# Nanobody design against a mycobacterial TIR domain

An arginine at the end of a helix, close to the C-terminus, is the landmark of this site on a TIR domain-containing protein from Mycobacteriaceae. Arginine offers a partner both a long stem to pack against and a positively charged tip.

Target sequence: MARRVYFAFDYQDVFKVNQVRRAGQFVGVARSGFLDASQWEKLKLLDRAVIKRTIDTSLINTSVTVVVVGARTASREWVRYELDASIARGNGLLGVYLPGESGHPKPSALERVGAPLFNFDSQRFATWVETAALRAGRL

Starting nanobody (VHH, 117 residues): QVQLQESGGGLVQPGGSLRLSCAASGFPFSKYVMRWYRQAPGEEREFVAFISDDTGRKNYADSVKGRFTISRDNGKNTLYLQMNSLKPEDTAVYFCVALSFEEPPSWGQGTQVTVSS

Folding the sequences together gives this model.
């Protein structure tokens, strides 16, 4: 069975995030999918309790949360919520910069659990995801 | 350089027990997640068990739960697999595997376990 991986990211970055998630044979999950930002723009119109419930439901049956870090990612309220909820449910955590990028602010949740933030590498990414899962005790 | 050497394999009757060891060198063993895999002839490699690097958290493939126990001794840089109630379908080459974020997975050479009358 393929590993279910939750992707936390700024929806302005969704097209670059698709490069990251395709670097492995995962079932990728996100709060509003991976097509474009329009589903997130619709979700943002709902009250906060509905947004939280959508995120919490999407995290069910995932084992690893990957935050894909661009320039604004660490500052996004809902990315912060996704990472906090991931920690609370015991997911492994892993950060990668958007392909070809580096030096952006590191989400504080990664520091809190000793999780790494790497420059993206399409040949290493699947191994990093597996390691994050196993460090958290998730199969 | 990561070096892994499995031992403890052999021929055993159904219902018997074996203890596999994996001696590790060339890396900071306590920082690595360790795993056991097995491969029967003509089959793909199959996950057996893992043990985490920090808390000693463990998990097992459904086919071996309750019969196999993974453990590690960080003072001796050694990974273990206690295999009880062995069945013919446990016949395989068993490999230990070391995982970290810093390096690609490292595999041992394997040790043969044969469960037969």
């Amino acid at each position: 069975m393929a590993r279910r991986v939750y992707f936390a990211f700024d929806y302005q970055d969704v097209f670059k995030v698709n490069q990251v998630r395709r670097a492995g044979q995962f079932v990728g999950v996100a709060r509003s999918g991976f097509l474009d930002a329009s589903q997130w723009e619709k979700l943002k119109l709902l009250d906060r309790a509905v947004i939280k419930r959508t995120i919490d439901t999407s995290l069910i049956n995932t084992s690893v949360t990957v935050v894909v870090v661009g320039a604004r990612t660490a500052s996004r309220e809902w990315v912060r919520y996704e990472l906090d909820a991931s920690i609370a449910r015991g997911n492994g955590l892993l950060g990668v910069y958007l392909p070809g990028e580096s030096g952006h602010p590191k989400p504080s949740a990664l520091e809190r659990v000793g999780a790494p933030l790497f420059n993206f590498d399409s040949q290493r990414f699947a191994t990093w995801v597996e390691t994050a899962a196993l460090r958290a005790g998730r199969l | 350089q990561v070096q892994l050497q499995e031992s403890g394999g052999g021929l055993v009757q159904p219902g018997g027990s074996l203890r596999l060891s994996c001696a590790a060198s060339g890396f900071p063993f306590s920082k690595y997640v360790m795993r056991w895999y097995r491969q029967a002839p003509g089959e793909e490699r199959e996950f057996v068990a893992f043990i985490s690097d920090d808390t000693g958290r463990k998990n097992y493939a459904d086919s071996v739960k309750g019969r196999f126990t993974i453990s590690r001794d960080n003072g001796k840089n050694t990974l273990y697999l206690q295999m009880n109630s062995l069945k013919p379908e446990d016949t395989a080459v068993y490999f230990c595997v070391a995982l970290s974020f810093e390096e690609p997975p490292s595999w041992g050479q394997g040790t043969q376990v044969t469960v037969s009358s």

All structures and binding outcomes here come from calculation, and none has been measured. Residues are numbered sequentially along each chain, not by an antibody scheme. The starting design has no reliably predicted binding position, and each round modifies the best design so far.

## CDR3 and the CDR1 loop

Round 1 makes Phe29Leu+Phe101Tyr, and predicted affinity rises. The nanobody now has a defined pose, with Tyr101 in CDR3 lying against target Pro116, Phe118, Trp128, Thr131, Ala132 and Arg135. This largely nonpolar patch suits an aromatic ring, and the arginine at its edge could accommodate a hydroxyl. Leu29 in CDR1 makes no lasting target contact. Tyrosine is the more obvious explanation, but the substitutions are not tested separately. Both are kept.

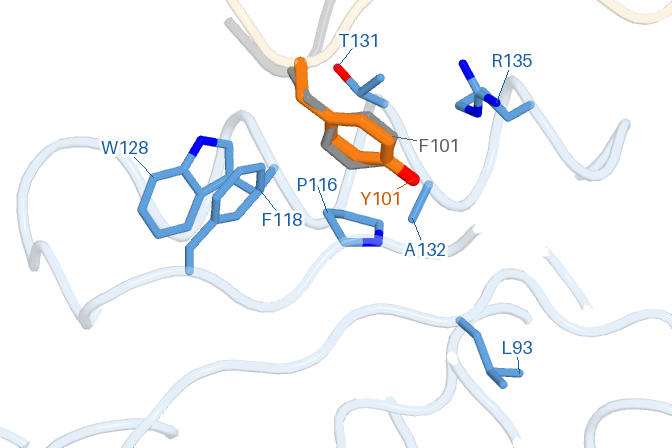
Phe101Tyr beside target Pro116, Phe118, Trp128, Thr131, Ala132 and Arg135, with the old side chain gray, the new one orange and target residues blue. Dashes in these pictures mark polar contacts in a single prediction; a bond that most other predictions lack is treated as absent in the text.

## Positions around CDR2 and CDR3

Round 2 tries Asp53Glu in CDR2, which is expected to reduce affinity. Asp53 has no persistent contact with the target, yet lengthening it by one carbon leaves the complex without a reliable pose. No lost contact accounts for this, and Asp53 stays.

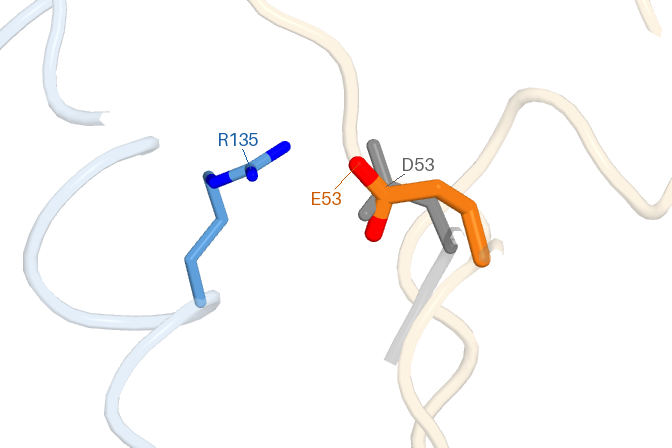
Asp53Glu near target Arg135, with the variant laid onto the earlier design's pose.

With Glu102Arg in round 3, predicted affinity is essentially unchanged. Glu102 in CDR3 only grazes target Arg124, whereas the new arginine forms a backbone hydrogen bond to it. Framework Phe47 gains packing on target Leu139, but the binder's Arg35 loses its packing and hydrogen bond to Arg135, and its Tyr37 loses packing on Leu134. Gains and losses may cancel, and the substitution is not adopted.

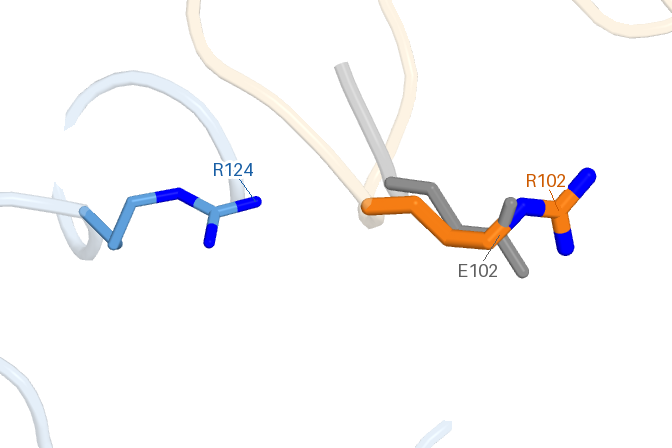
Glu102Arg next to target Arg124.

Round 4 combines Ser100Gly+Pro105Ala and is strongly disfavored by the calculation. Before the change, Ser100 brushes target Thr131 and Pro105 rests on Leu134. Afterwards the pose is uncertain. Introducing glycine and removing proline both free the backbone, so CDR3 may become too flexible, although the loss cannot be assigned to either alone. Neither is kept.

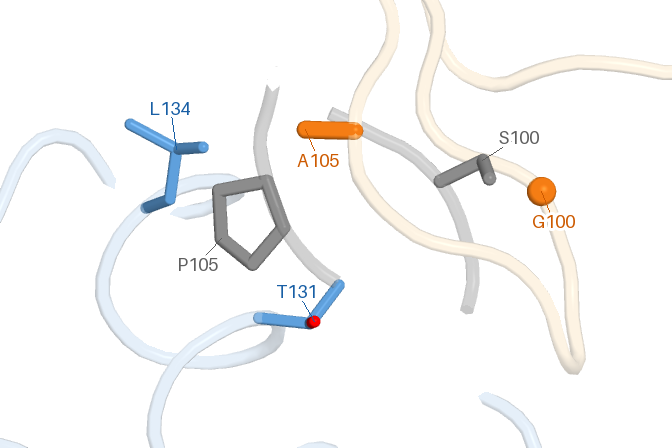
Ser100Gly+Pro105Ala with target Thr131 and Leu134.

Asp53Tyr, in round 5, is expected to give a weaker binder. A large, neutral ring replaces a small acid that has no stable target contact, and again no dependable pose emerges. Both larger residues tried here fare poorly in these surroundings, which may indicate limited room. The best design so far remains that of round 1.

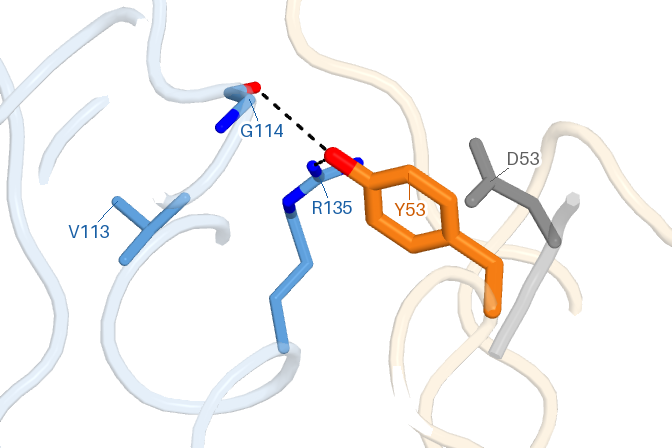
Asp53Tyr near target Val113, Gly114 and Arg135.

## The CDR1 and CDR2 face opposite Arg135

In round 6, Val33Ala+Asp53Glu increases predicted affinity. Val33 in CDR1 packs against target Arg135, while the smaller alanine only skims it. Glu53 now forms a salt bridge with that arginine, which Asp53 does not. Since the same glutamate is disfavored with valine present, a reasonable inference is that alanine makes room for the charge pair. Val33Ala is never tested alone, so its independent effect is unknown. Both substitutions carry forward.

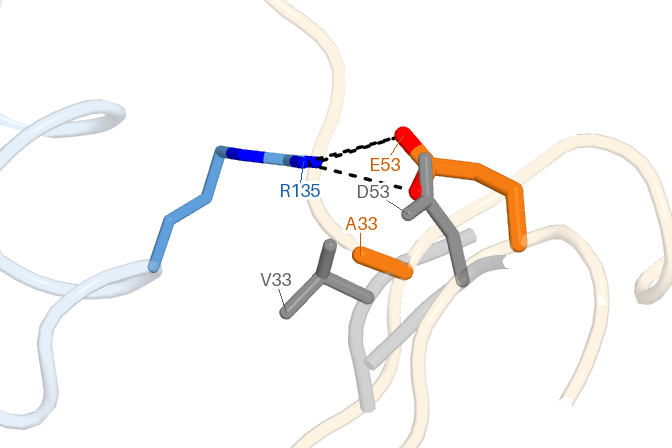
Val33Ala+Asp53Glu around target Arg135.

Round 7 continues with Ala33Gly, and predicted affinity falls. Glycine, like alanine, is in marginal contact with target Arg135, but the binder's Arg35 now sits close to that residue's positive charge. Repulsion or a looser backbone could explain the decline. Ala33 is retained.

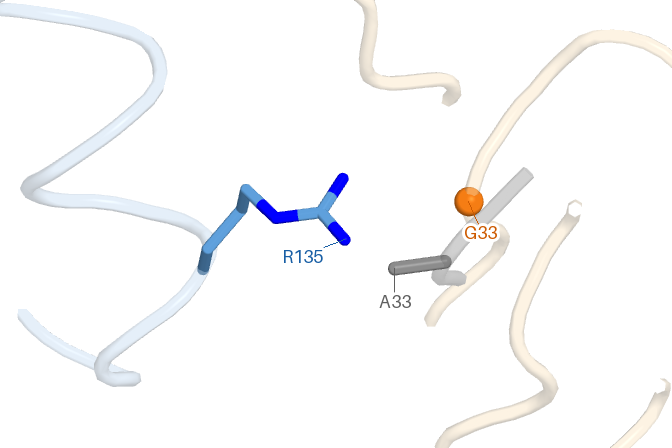
Ala33Gly beside target Arg135.

## CDR3 along the target helix

Ser100Asp+Glu102Leu, in round 8, is expected to be a much weaker binder. In the best design so far, Ser100 lightly touches target Thr131 and Glu102 makes a backbone hydrogen bond to Arg124. The variant has no trustworthy pose. It moves a negative charge toward the nonpolar patch and puts a hydrophobic side chain near an arginine. Either could be costly, and both are discarded.

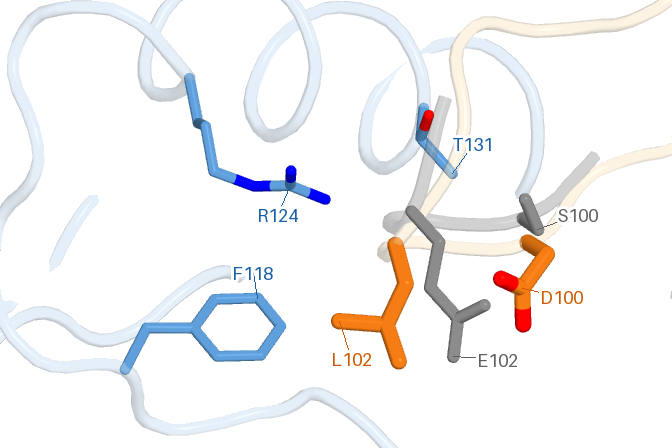
Ser100Asp+Glu102Leu with target Phe118, Arg124 and Thr131.

For Ser100Leu alone, in round 9, predicted affinity decreases. Leucine makes no more than the glancing contact with target Thr131 that serine does, although the binder's Arg35 gains packing on Leu134. The contacts do not explain the loss. Serine may simply suit the loop's shape better, and it stays.

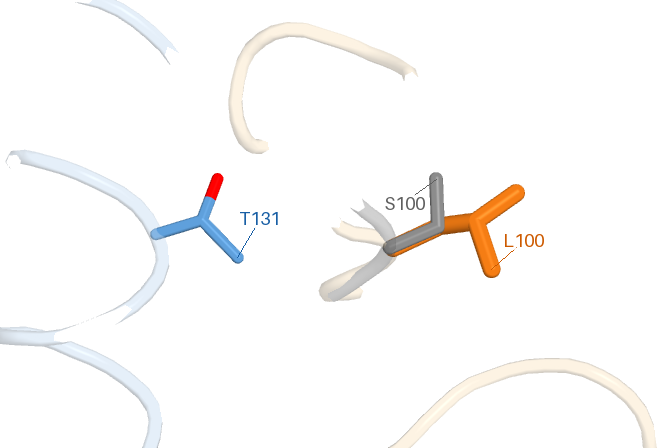
Ser100Leu next to target Thr131.

## The CDR2 turn and the end of CDR1

Round 10 introduces Thr55Gly, which is favored by the calculation. Neither residue has a sustained contact with the target, so any benefit is probably indirect. Glycine can adopt backbone angles that are difficult for threonine and may ease the CDR2 turn near Glu53. Gly55 joins the best design so far.

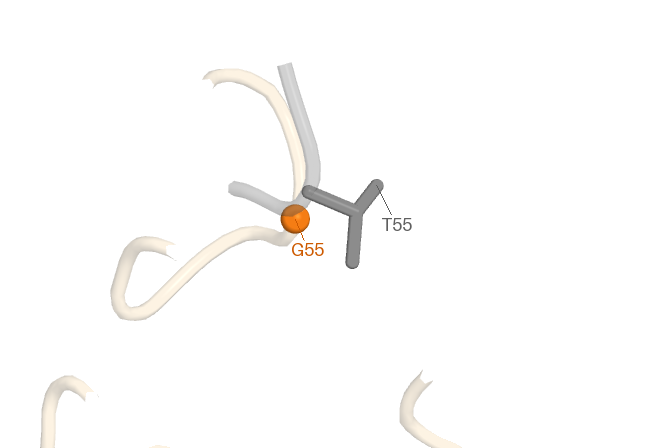
Thr55Gly, with no target residue close enough to be drawn.

Arg35Gly, in round 11, is expected to enhance affinity. The binder's Arg35 donates hydrogen bonds to the backbone of target Leu134 and Arg135 and packs on Gly137, and glycine gives all of this up. In exchange, CDR2 gains packing through Phe50 on target Arg135 and Arg57 on Val113. Removing a bulky cation from beside the target's arginine plausibly lets this face settle more comfortably, showing that a residue with good contacts can still be a net cost. Gly35 is kept.

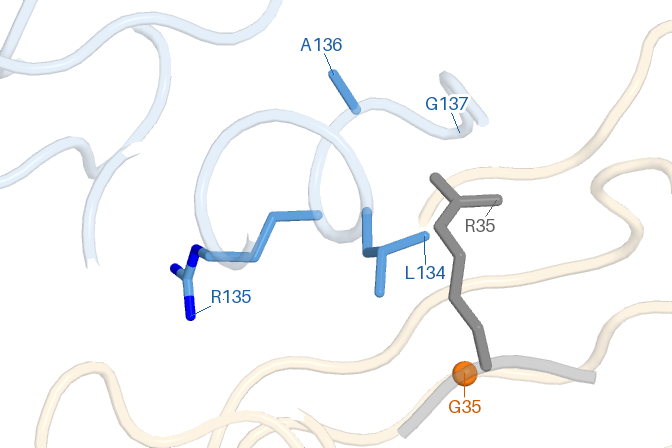
Arg35Gly facing target Leu134, Arg135, Ala136 and Gly137.

## The aromatic patch and its flanks

Round 12 pairs Ser100Gly+Tyr101Pro, and predicted affinity falls. Besides covering its patch, Tyr101 makes a backbone hydrogen bond to target Trp128 and a hydrogen bond to Arg135. Proline keeps only the Trp128 bond and packing on Phe118. Gly100 still skims Thr131, and the binder's Pro104 gains contact with target Thr127. Losing the ring is a likely cause, though the glycine may contribute. The pair is dropped.

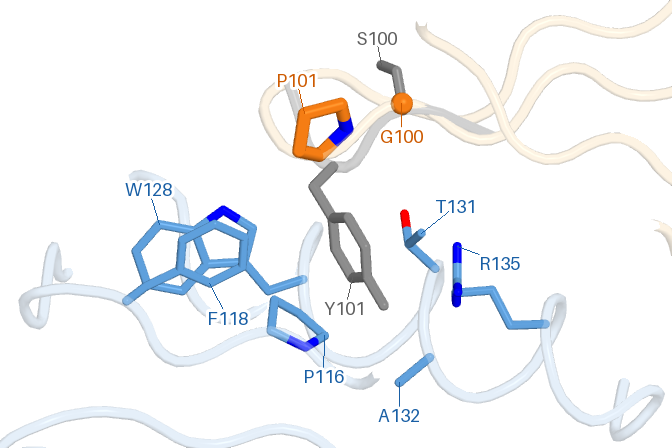
Ser100Gly+Tyr101Pro against target Pro116, Phe118, Trp128, Thr131, Ala132 and Arg135.

Arg57Asp+Glu102Gly, in round 13, leaves predicted affinity about level. Arg57 hydrogen-bonds to the backbone of target Arg112 and packs on Val113, while Asp57 does neither. Gly102 gives up a faint contact with Arg124, and Tyr101 loses its hydrogen bond to Arg135. These interactions may be worth little, or the substitutions may offset each other. The best design so far is unchanged.

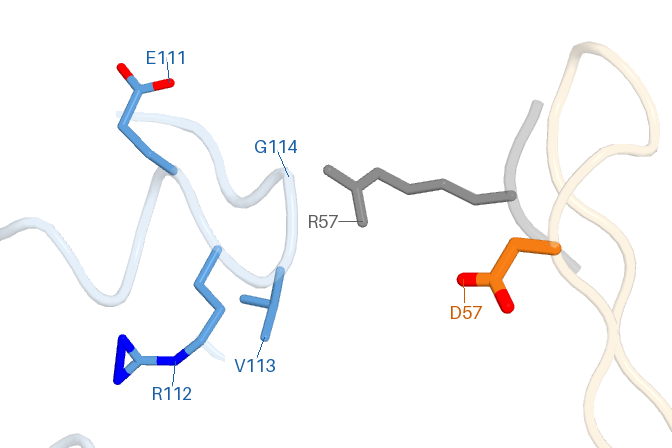
Arg57Asp near target Glu111, Arg112, Val113 and Gly114.

Round 14 tests Tyr101Asp, which is expected to reduce affinity. Like proline, aspartate retains only the Phe118 packing and the backbone hydrogen bond to Trp128, and it forms no salt bridge with target Arg135. A new backbone hydrogen bond from Ser100 to target Thr131 does not compensate. This single substitution supports the inference that the patch needs a large ring, and Tyr101 remains.

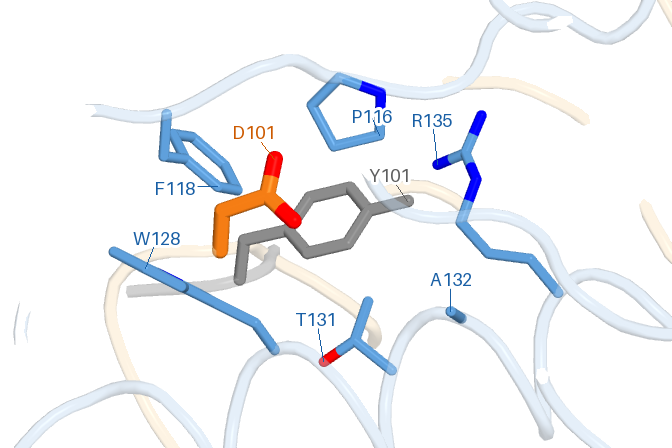
Tyr101Asp against target Pro116, Phe118, Trp128, Thr131, Ala132 and Arg135.

## Packing on Leu134 and Arg135

With Arg57Asp+Leu99Pro in round 15, predicted affinity drops sharply. Asp57 again lets go of target Arg112 and Val113. Pro99 packs on Leu134 and Arg135 as Leu99 does, and Ser100 gains a backbone hydrogen bond to Thr131, so the contacts hardly explain a loss this large. Because Arg57Asp is tolerated in round 13, suspicion falls on proline straining the base of CDR3, though it is not tested alone. Neither substitution is adopted.

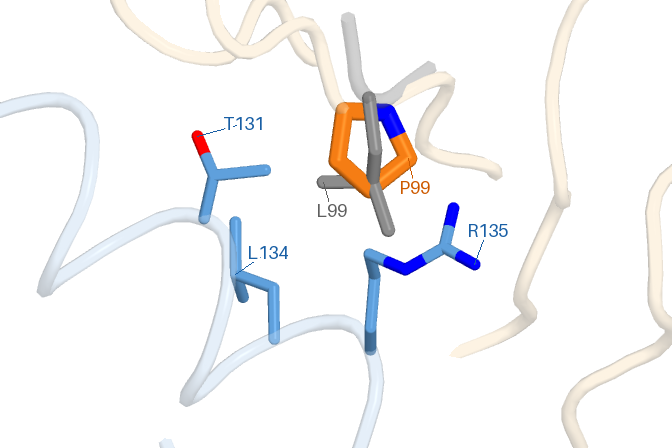
Leu99Pro beside target Thr131, Leu134 and Arg135.

Phe50Trp, in round 16, is disfavored by the calculation. Both rings pack on target Arg135, and the larger one gains no new partner. Tryptophan may crowd the space around the arginine, but the contacts give no direct reason. Phe50 stays.

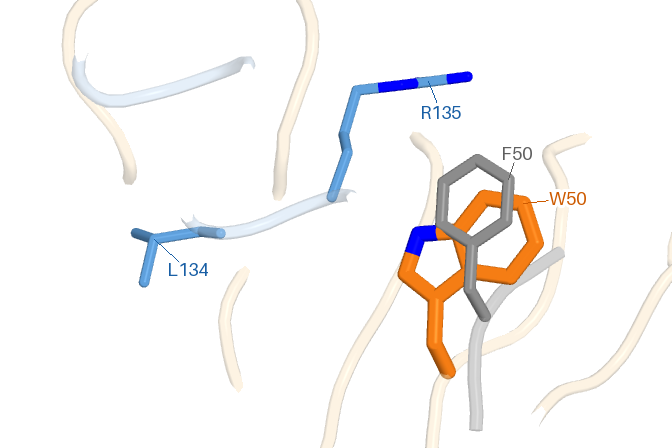
Phe50Trp next to target Leu134 and Arg135.

## The resulting interface

The best design overall is that of round 11, carrying Phe29Leu+Val33Ala+Arg35Gly+Asp53Glu+Thr55Gly+Phe101Tyr. It is expected to be a far stronger binder than the start, and its interface is modelled with confidence.

Final sequence: QVQLQESGGGLVQPGGSLRLSCAASGFPLSKYAMGWYRQAPGEEREFVAFISEDGGRKNYADSVKGRFTISRDNGKNTLYLQMNSLKPEDTAVYFCVALSYEEPPSWGQGTQVTVSS

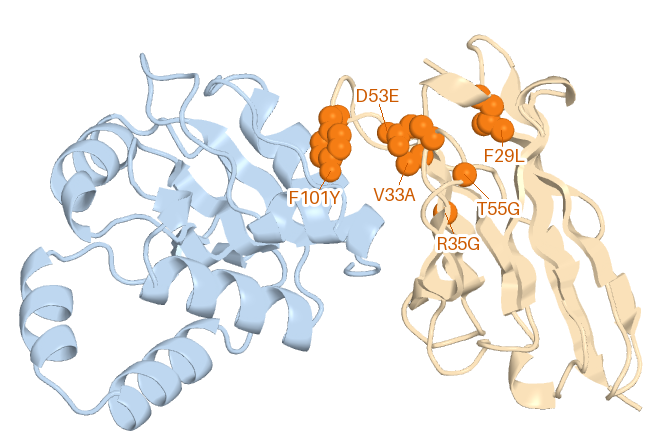
The whole final complex, with the target pale blue, the binder pale orange and side chains that differ from the start as orange spheres.

## What this target wants

The predictions favor a binder that surrounds target Arg135, with Glu53 pairing with its charge and Phe50, Leu99 and Tyr101 packing against it. Small neighbors suit this arrangement: alanine at 33, which appears to make room for Glu53, and glycine at 35. Glycine is also preferred at 55 in the CDR2 turn.

The target's Pro116, Phe118, Trp128, Thr131 and Ala132 patch favors an aromatic side chain, supplied by Tyr101. Further nonpolar contacts complete the modelled interface, with Tyr37, Leu99, Pro105 and Trp107 on target Leu134, Tyr37, Arg45 and Trp107 on Leu139, and Phe47 on Gly137. The framework contacts among these are not tested by substitution. Binder positions 57 and 102 appear more tolerant.

The calculations argue against a bulky positive residue at 35, glycine at 33, tryptophan at 50, a larger residue at 53 while Val33 remains, and loss of the ring at 101. They also favor preserving the shape of CDR3, since every variant that replaces Leu99, Ser100 or Pro105 is predicted to bind more weakly, although most of those carry a second substitution.